The target is a HepT-like domain-containing protein from Rhizobiaceae, or possibly one domain of it. Its site is a largely helical surface where nonpolar side chains lie among acidic and polar ones, and the binder is an 85-residue minibinder that meets it with its first and third helices. All structures and binding outcomes here are computed by a model, not measured.

Target sequence: MAHYYEAHSHEVLAGDWGAVSAVAAGIHNVYNGIEDILLSIARDVDDYVPTGGSAHQDILDQMAAAINGRRPALLNLSLYDHLFELKAFRHLVRHKYGFDLKPEKVAANFDLINAIFPEFIDAVVSLEKAMLEEIHDPANESKPGSR

Starting binder: MSKKNKKKLKKKLKIFYKDFKKLAKIAIELAYENGVSEEAKEELEELFEEVENTPDDDPESLKKLYKKLQKLSKKYFKERKEEYQ

This is the structural model for those sequences.
Amino acid sequence: MAHYYEAHSHEVLAGDWGAVSAVAAGIHNVYNGIEDILLSIARDVDDYVPTGGSAHQDILDQMAAAINGRRPALLNLSLYDHLFELKAFRHLVRHKYGFDLKPEKVAANFDLINAIFPEFIDAVVSLEKAMLEEIHDPANESKPGSR
Amino acid sequence: MSKKNKKKLKKKLKIFYKDFKKLAKIAIELAYENGVSEEAKEELEELFEEVENTPDDDPESLKKLYKKLQKLSKKYFKERKEEYQ
Repeated sequence: MAHYYEAHSHEVLAGDWGAVSAVAAGIHNVYNGIEDILLSIARDVDDYVPTGGSAHQDILDQMAAAINGRRPALLNLSLYDHLFELKAFRHLVRHKYGFDLKPEKVAANFDLINAIFPEFIDAVVSLEKAMLEEIHDPANESKPGSR
Repeated sequence: MSKKNKKKLKKKLKIFYKDFKKLAKIAIELAYENGVSEEAKEELEELFEEVENTPDDDPESLKKLYKKLQKLSKKYFKERKEEYQ
């Protein structure tokens, strides 16, 4: 009944540390790339980069808000929620010892990244267009300060 | 300056796209090696080649690619979970 799944889940989830670790490292690299892009926007567009112990959460909150006269909100609710979930996975990968890097968590975060990717690309492309079309026109952002 | 900032952003996006393609290849190889049907193997082989042939600087092509990956990931991981009850 569950023989096929158990055999494959054992090989994929438990017995293939190289593959699980490679996927986890890839997820970590992708998240770091997203965060680096957000920090670039904070630095170069917002003129404010969050620091300190809450900086990873603060950057998400900052990008979810429009900055009047500078840019619309980068993250809509769906993208914000997805990135919030992915941020938590960052802690699991950074701990080399003592952590149970469960294959099902790695798979769930891979699915999360696949959902994030098109949403994030759309957000960044839209920001680029807004900045080329002169930022002083808030036509694309109707409710600044909703944050 | 908006032109300098746009150029810096595009460089970071290209790196991000490359890392995403690496992750996709790893995930496809993992699914391929773990006993999917022969029909699924053909789909994964075609997708792997599509990943390799997608430019690192074409966001629309990359978005289409990753929507395919999302659908395939759900199909193959969901099938395995449903067999496990």

Each trial changes the parent, meaning the best binder so far, and is judged against it.

The first trial combines Q70H and E83Y. With these changes, the complex is predicted to be as stable as before. On binder helix 3, His70 rests against the target's Asn114 just as glutamine does, and neither side chain at position 83 holds a contact. The pose shifts, but the starting binder remains the parent.

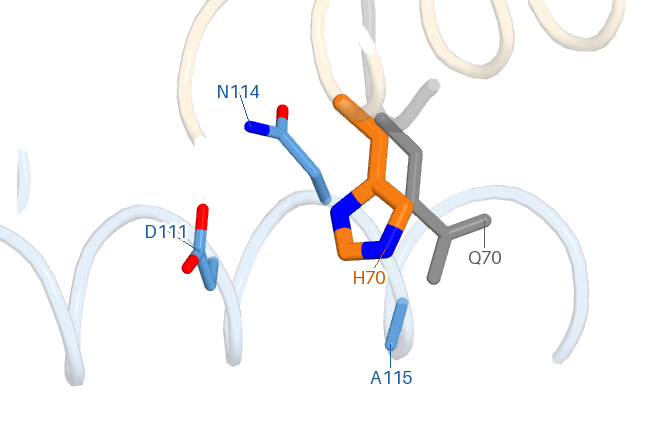
Q70H near the target's Asp111, Asn114 and Ala115, with the old side chain gray, the new one orange and target residues blue. The close-ups each come from a single predicted structure, whose polar contacts are dashed; the text goes by what most predictions agree on, which may be fewer bonds.

For Y84R, the predicted binding is unchanged. This position lies in the binder's tail, where neither tyrosine nor arginine keeps hold of the target. The pose moves a little, and the change is dropped.

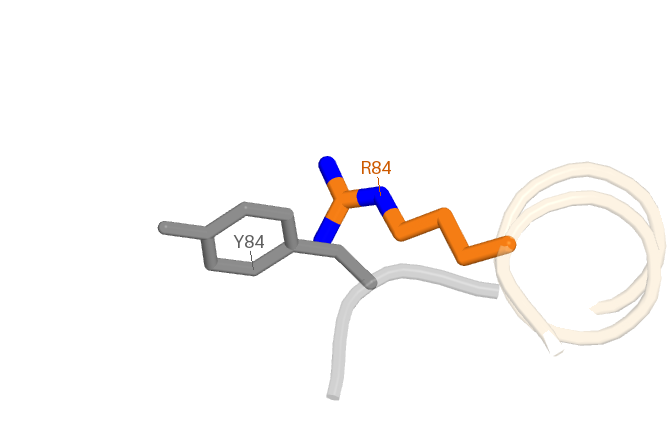
Y84R, with the old binder overlaid on the new pose and no target residue close enough to draw.

Next comes L23E, which brings no predicted change from the parent. Leu23, on helix 1, sits among the target's Val23, Gly26, Ile27, Phe110 and Ile113. Glutamate leaves this nonpolar pocket and hydrogen bonds to the target's Asn29 as the pose shifts. New contacts near the binder's N-terminus may offset the lost packing. The parent keeps leucine.

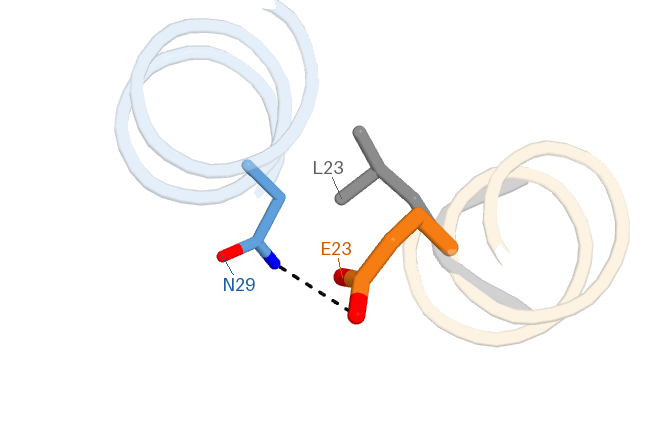
L23E beside the target's Asn29, with the old binder overlaid on the new pose.

The binder bearing L23F performs like the parent in the model. The ring stays in the pocket, giving up the target's Val23 and reaching Val30. The pocket apparently accommodates an aromatic group without rewarding it, and leucine stays.

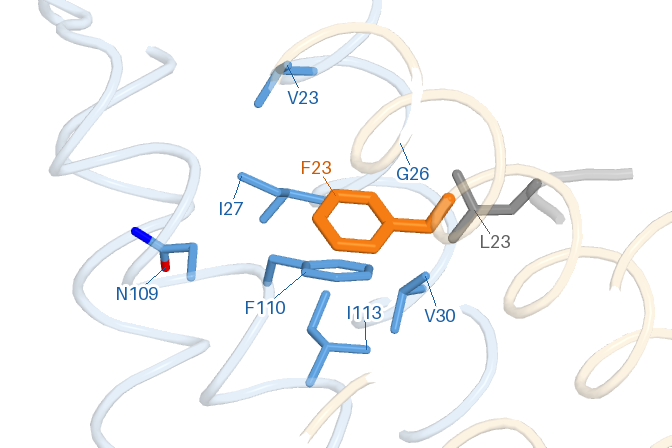
L23F among the target's Val23, Gly26, Ile27, Val30, Phe110 and Ile113.

The variant with N5E and L13I is expected to bind about as strongly as the parent. Ile13 preserves leucine's packing against the target's Ile37 and Val124, as suits a swap between similar hydrophobic residues. Glu5 replaces asparagine's contact with the target's Asp44 by a close approach of like charges, with no evident net cost to the pair. Neither change is kept.

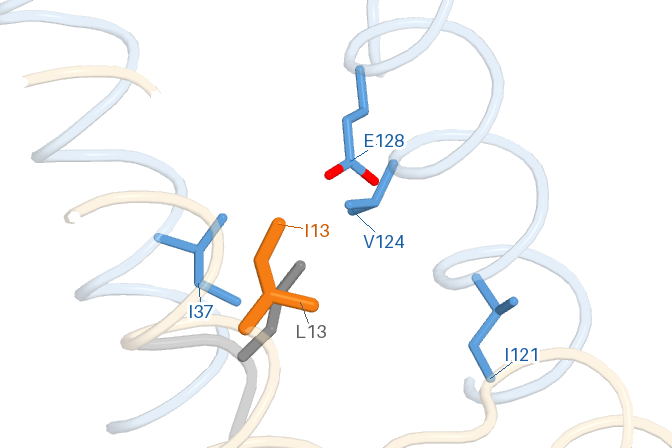
L13I with the target's Ile37, Ile121, Val124 and Glu128.

For K6S, the predicted effect on binding is favorable. Lys6, early in helix 1, lies against the target's Leu132, whereas serine only grazes Glu128. A small polar residue may fit this edge more easily than a long charged one, though the contacts alone do not explain the gain. This variant becomes the parent.

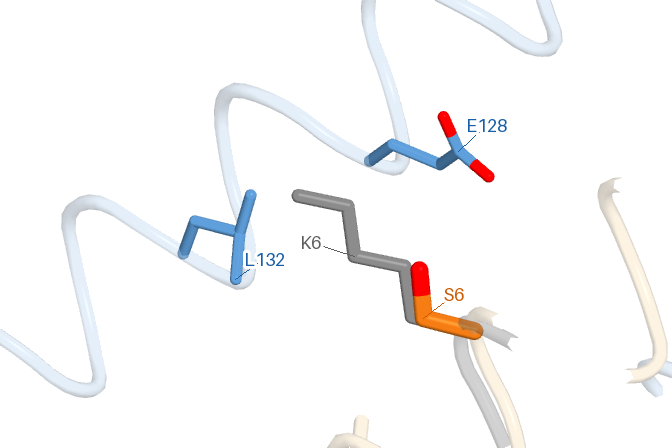
K6S near the target's Glu128 and Leu132.

If the binder acquires N5M, the complex is predicted to be no more or less stable. In this parent, Asn5 touches the target's Asp44 and hydrogen bonds to its backbone. Methionine instead leans on the target's Val45 and Met131. Trading a polar bond for nonpolar packing seems to come out even, so asparagine stays.

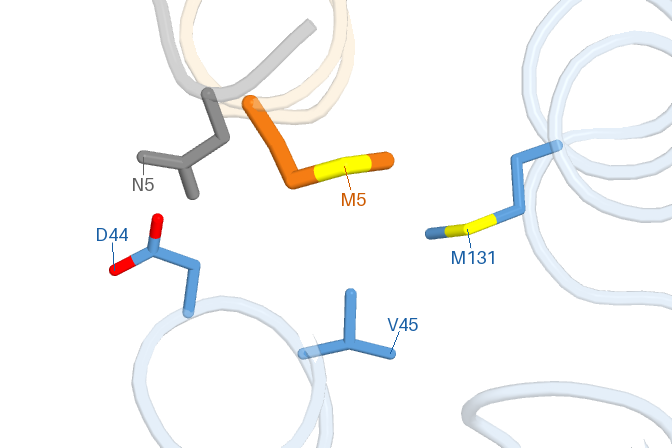
N5M with the target's Asp44, Val45 and Met131.

With L23M, predicted binding improves greatly. Leucine in this parent touches the target's Val23, Gly26, Ile27 and Phe110. Methionine lets go of Val23, keeps the others and adds Val30 and Ile113. Phenylalanine reaches the same residues without a gain, so the list of neighbors cannot be the whole explanation. Perhaps a flexible, unbranched chain fits their shape better. Met23 is carried forward.

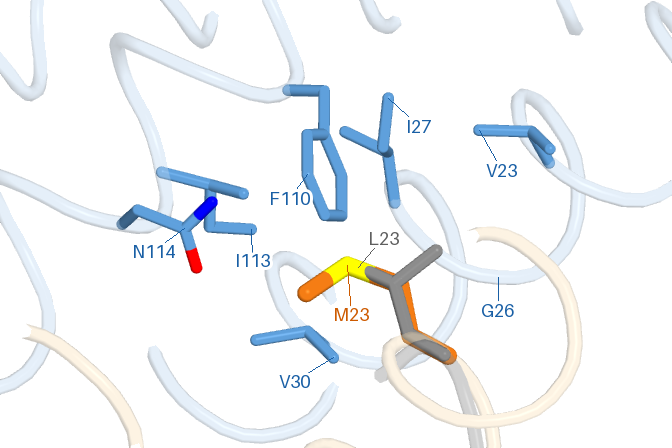
L23M among the target's Val23, Gly26, Ile27, Val30, Phe110 and Ile113.

The pairing of L13K and E83R is a predicted step back from the parent. Position 13 loses its packing against the target's Ile37 and Val124, and lysine merely brushes Leu132 in a different pose. Position 83 has no lasting contact before or after. Both changes are discarded.

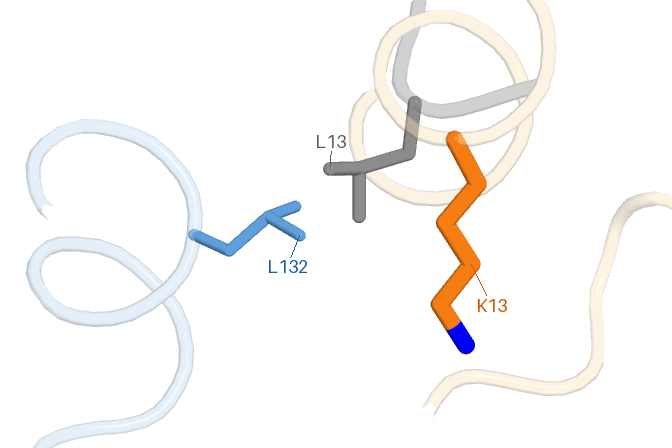
L13K near the target's Leu132, with the old binder overlaid on the new pose.

The binder bearing L13K alone falls far below the parent in the model. Again the pose differs, and now Lys13 has no stable partner. Since isoleucine is tolerated here, the likely problem is putting a charge where the target's Ile37 and Val124 offer only hydrocarbon. The contacts do not show why the loss is larger without E83R. Leu13 is retained.

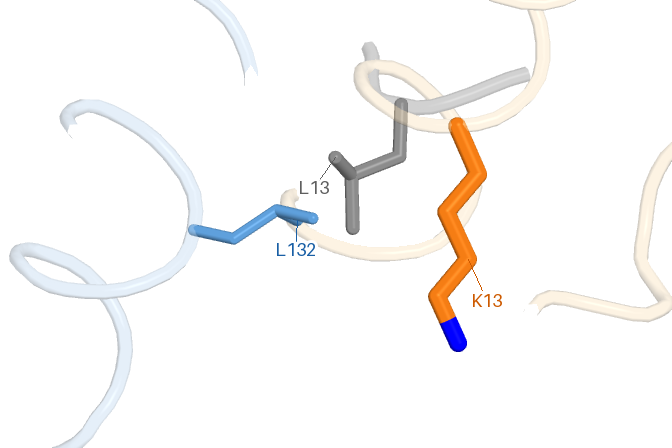
L13K alone, with the target's Leu132 and the old binder overlaid on the new pose.

The variant with K12M and R80I appears, by prediction, to bind about as well as the parent. On helix 1, Met12 keeps lysine's packing against the target's Asp36, Ile37 and Ser40 but cannot form its salt bridge to Asp36. On helix 3, Ile80 settles on the target's Pro103, which arginine hardly reaches. The effects may cancel or both be small, and the parent stands.

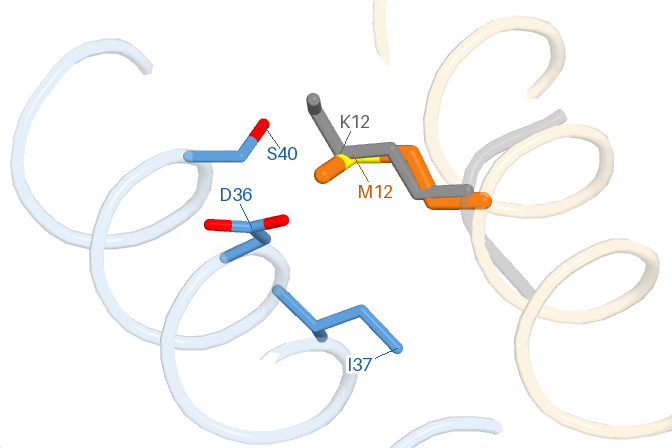
K12M with the target's Asp36, Ile37 and Ser40.

For Y66F, the computed effect on binding is unfavorable. Tyr66, on helix 3, lies against the target's Asn114 and Pro118. Without the hydroxyl, the ring loses both and contacts Phe117. A wholly nonpolar ring may sit less well beside the asparagine, although no hydrogen bond is seen to be lost. Tyrosine stays.

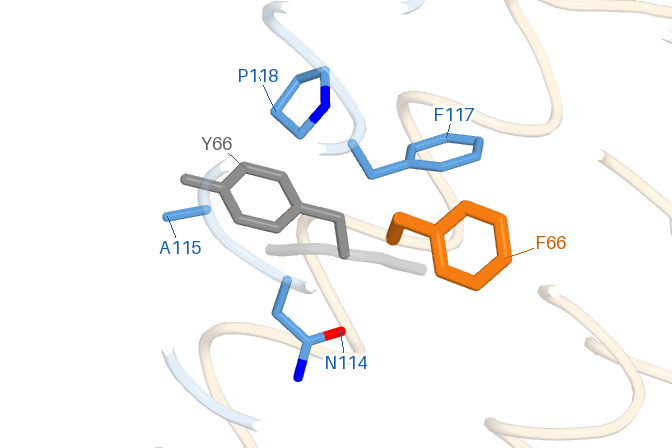
Y66F with the target's Asn114, Ala115, Phe117 and Pro118.

Given K8N and R80L, the complex is predicted to become more stable. Asn8 gives up lysine's salt bridge to the target's Asp44 and only skims Ser40, Arg43 and Asp44. Leu80 makes a nonpolar contact with the target's Pro103, and the binder's neighboring Lys81 gains packing on Ala107 and a salt bridge to Asp111. A better seated helix 3 is a plausible cause, but Ile80 also reaches Pro103 in a pair that gains nothing, and neither change is tested alone. Both enter the parent.

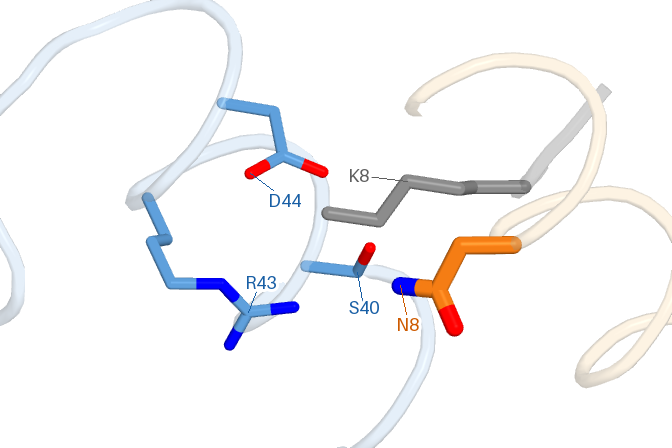
K8N near the target's Ser40, Arg43 and Asp44.

With A27P, predicted binding is greatly weakened. The binder's Ala27 rests against the target's Phe110, and proline keeps that contact while adding Val23. However, proline lacks the amide hydrogen that a helix needs, so it probably distorts helix 1. Helix 3 also suffers, as Ser73 and Lys81 lose their bonds to the target's Asp111 and Leu80 leaves Pro103. Alanine is kept.

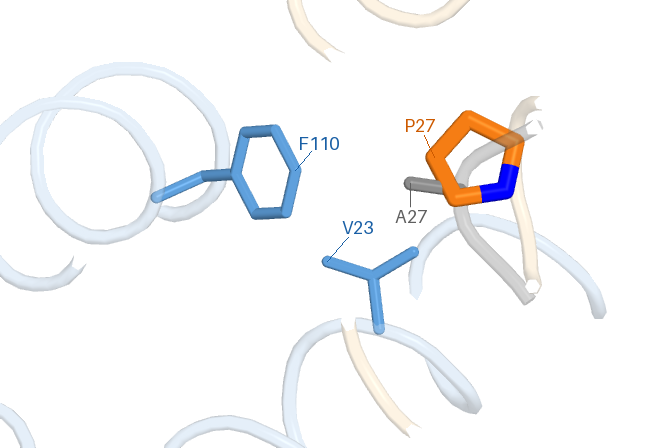
A27P against the target's Val23 and Phe110.

Combining I26M and Y66I gives a predicted improvement on the parent. The binder's Met26 touches the target's Ala22 and Val23, as isoleucine does. Ile66 keeps tyrosine's contacts with the target's Asn114 and Pro118 and adds Phe117, while helix 1 gains packing on Ile113, Ile121 and Glu128. The smaller side chain may let the helices settle more closely, but the credit belongs to the pair. This variant is the new parent.

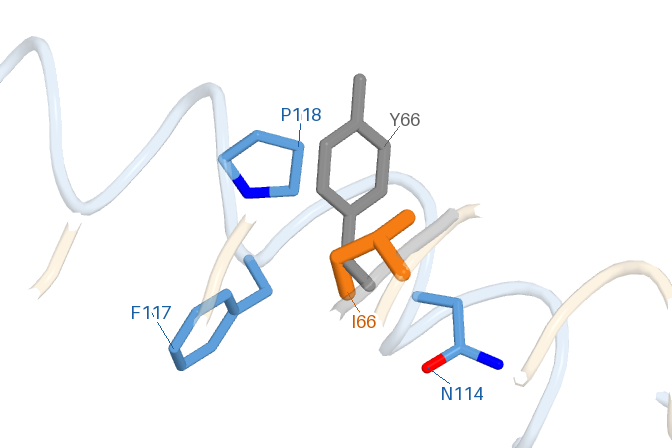
Y66I with the target's Asn114, Phe117 and Pro118.

The binder bearing K12A matches the parent in the model. Alanine still touches the target's Ile37, but loses Ser40 and Asp36, including the salt bridge. Meanwhile the binder's Asn8 gains a hydrogen bond to Asp44, and Ser6 loses one to Glu128. Taken with the methionine variant, this suggests that the salt bridge is dispensable. With no gain, lysine stays.

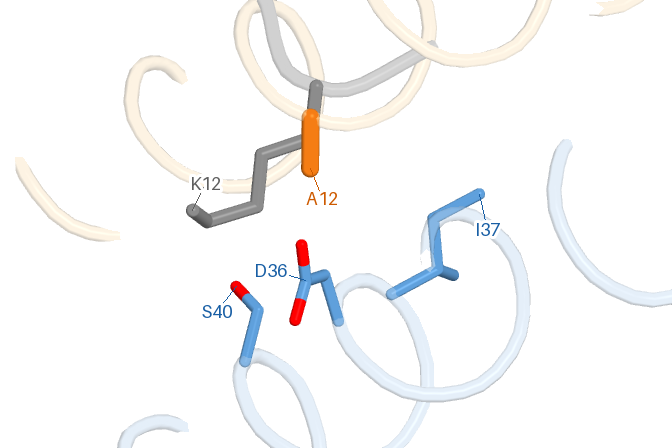
K12A with the target's Asp36, Ile37 and Ser40.

The variant with I66F and E83R is expected to bind less strongly than the parent. Phe66 touches the target's Asn114 and Pro118 but loses Phe117, and position 83 again holds no contact. The changes are not separated here, but the earlier loss with phenylalanine points toward position 66. The parent is unchanged.

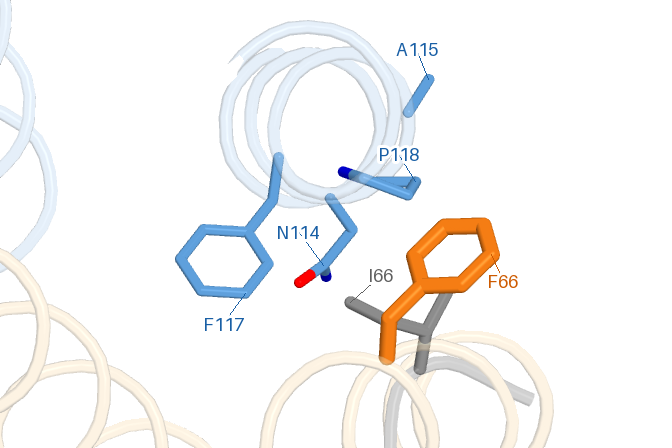
I66F with the target's Asn114, Ala115, Phe117 and Pro118.

For Y32E with P59V, the predicted effect is neutral. Position 32, on helix 1, has no consistent partner as either residue, and position 59, on helix 3, only grazes the target's Ile121 in both forms. They seem too peripheral to matter much, and neither change is adopted.

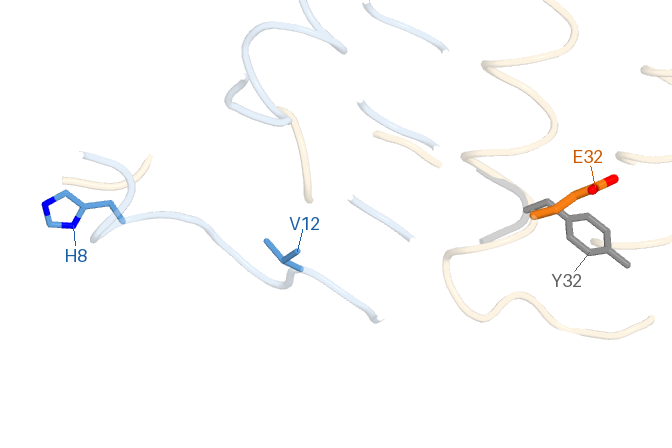
Y32E near the target's His8 and Val12.

Assuming the binder acquires Y84I, the complex is predicted to stay as stable as before. In this parent Tyr84 lies against the target's Glu104, a contact that isoleucine does not maintain. The tail apparently contributes little, and tyrosine is retained.

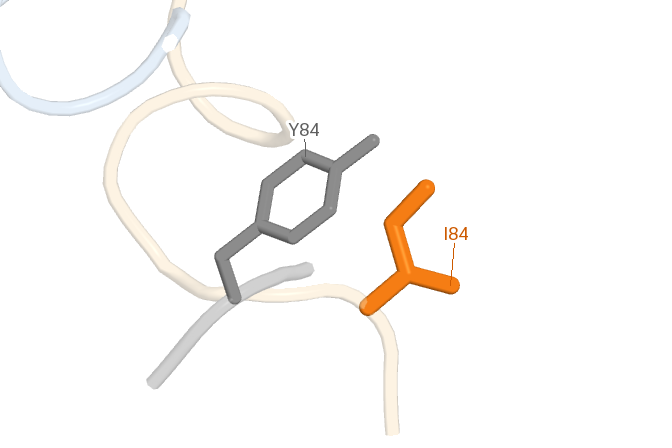
Y84I, with the old binder overlaid on the new pose and no target residue close enough to draw.

The best design overall carries K6S, K8N, L23M, I26M, Y66I and R80L. It is predicted to bind far better than the starting binder, and its interface is modelled with confidence.

Final binder: MSKKNSKNLKKKLKIFYKDFKKMAKMAIELAYENGVSEEAKEELEELFEEVENTPDDDPESLKKLIKKLQKLSKKYFKELKEEYQ

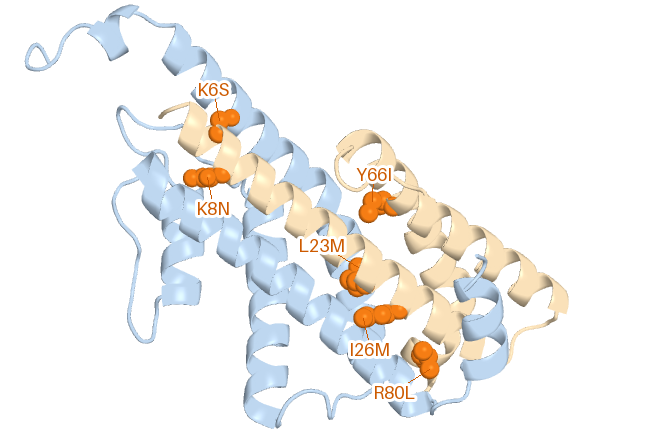
The final complex, with the target pale blue, the binder pale orange and side chains that differ from the start as orange spheres.

For this target, the predictions favor a continuous hydrophobic face along binder helix 1. Position 13 should be leucine or a similar aliphatic residue, facing the target's Ile37 and Val124. Position 23 does best with methionine, reaching the target's Ile27, Val30, Phe110 and Ile113, and alanine at 27 suits the helix beside Phe110. The binder's Phe16, Tyr17 and Phe20 all meet the target's Phe117 and appear central, although no trial varies them.

On helix 3, the favored design places Ile66 across the target's Asn114, Phe117 and Pro118, and Leu80 on Pro103, while Ser73 and Lys81 provide polar partners for Asp111. Ile66 and Leu80 are supported only together with Met26 and Asn8, respectively. At the N-terminal edge, serine is preferred to lysine at binder position 6, whereas positions 5, 12, 32, 59, 70, 83 and 84 tolerate the alternatives tried in at least one variant. The predictions argue against lysine at 13, proline at 27 and phenylalanine at 66.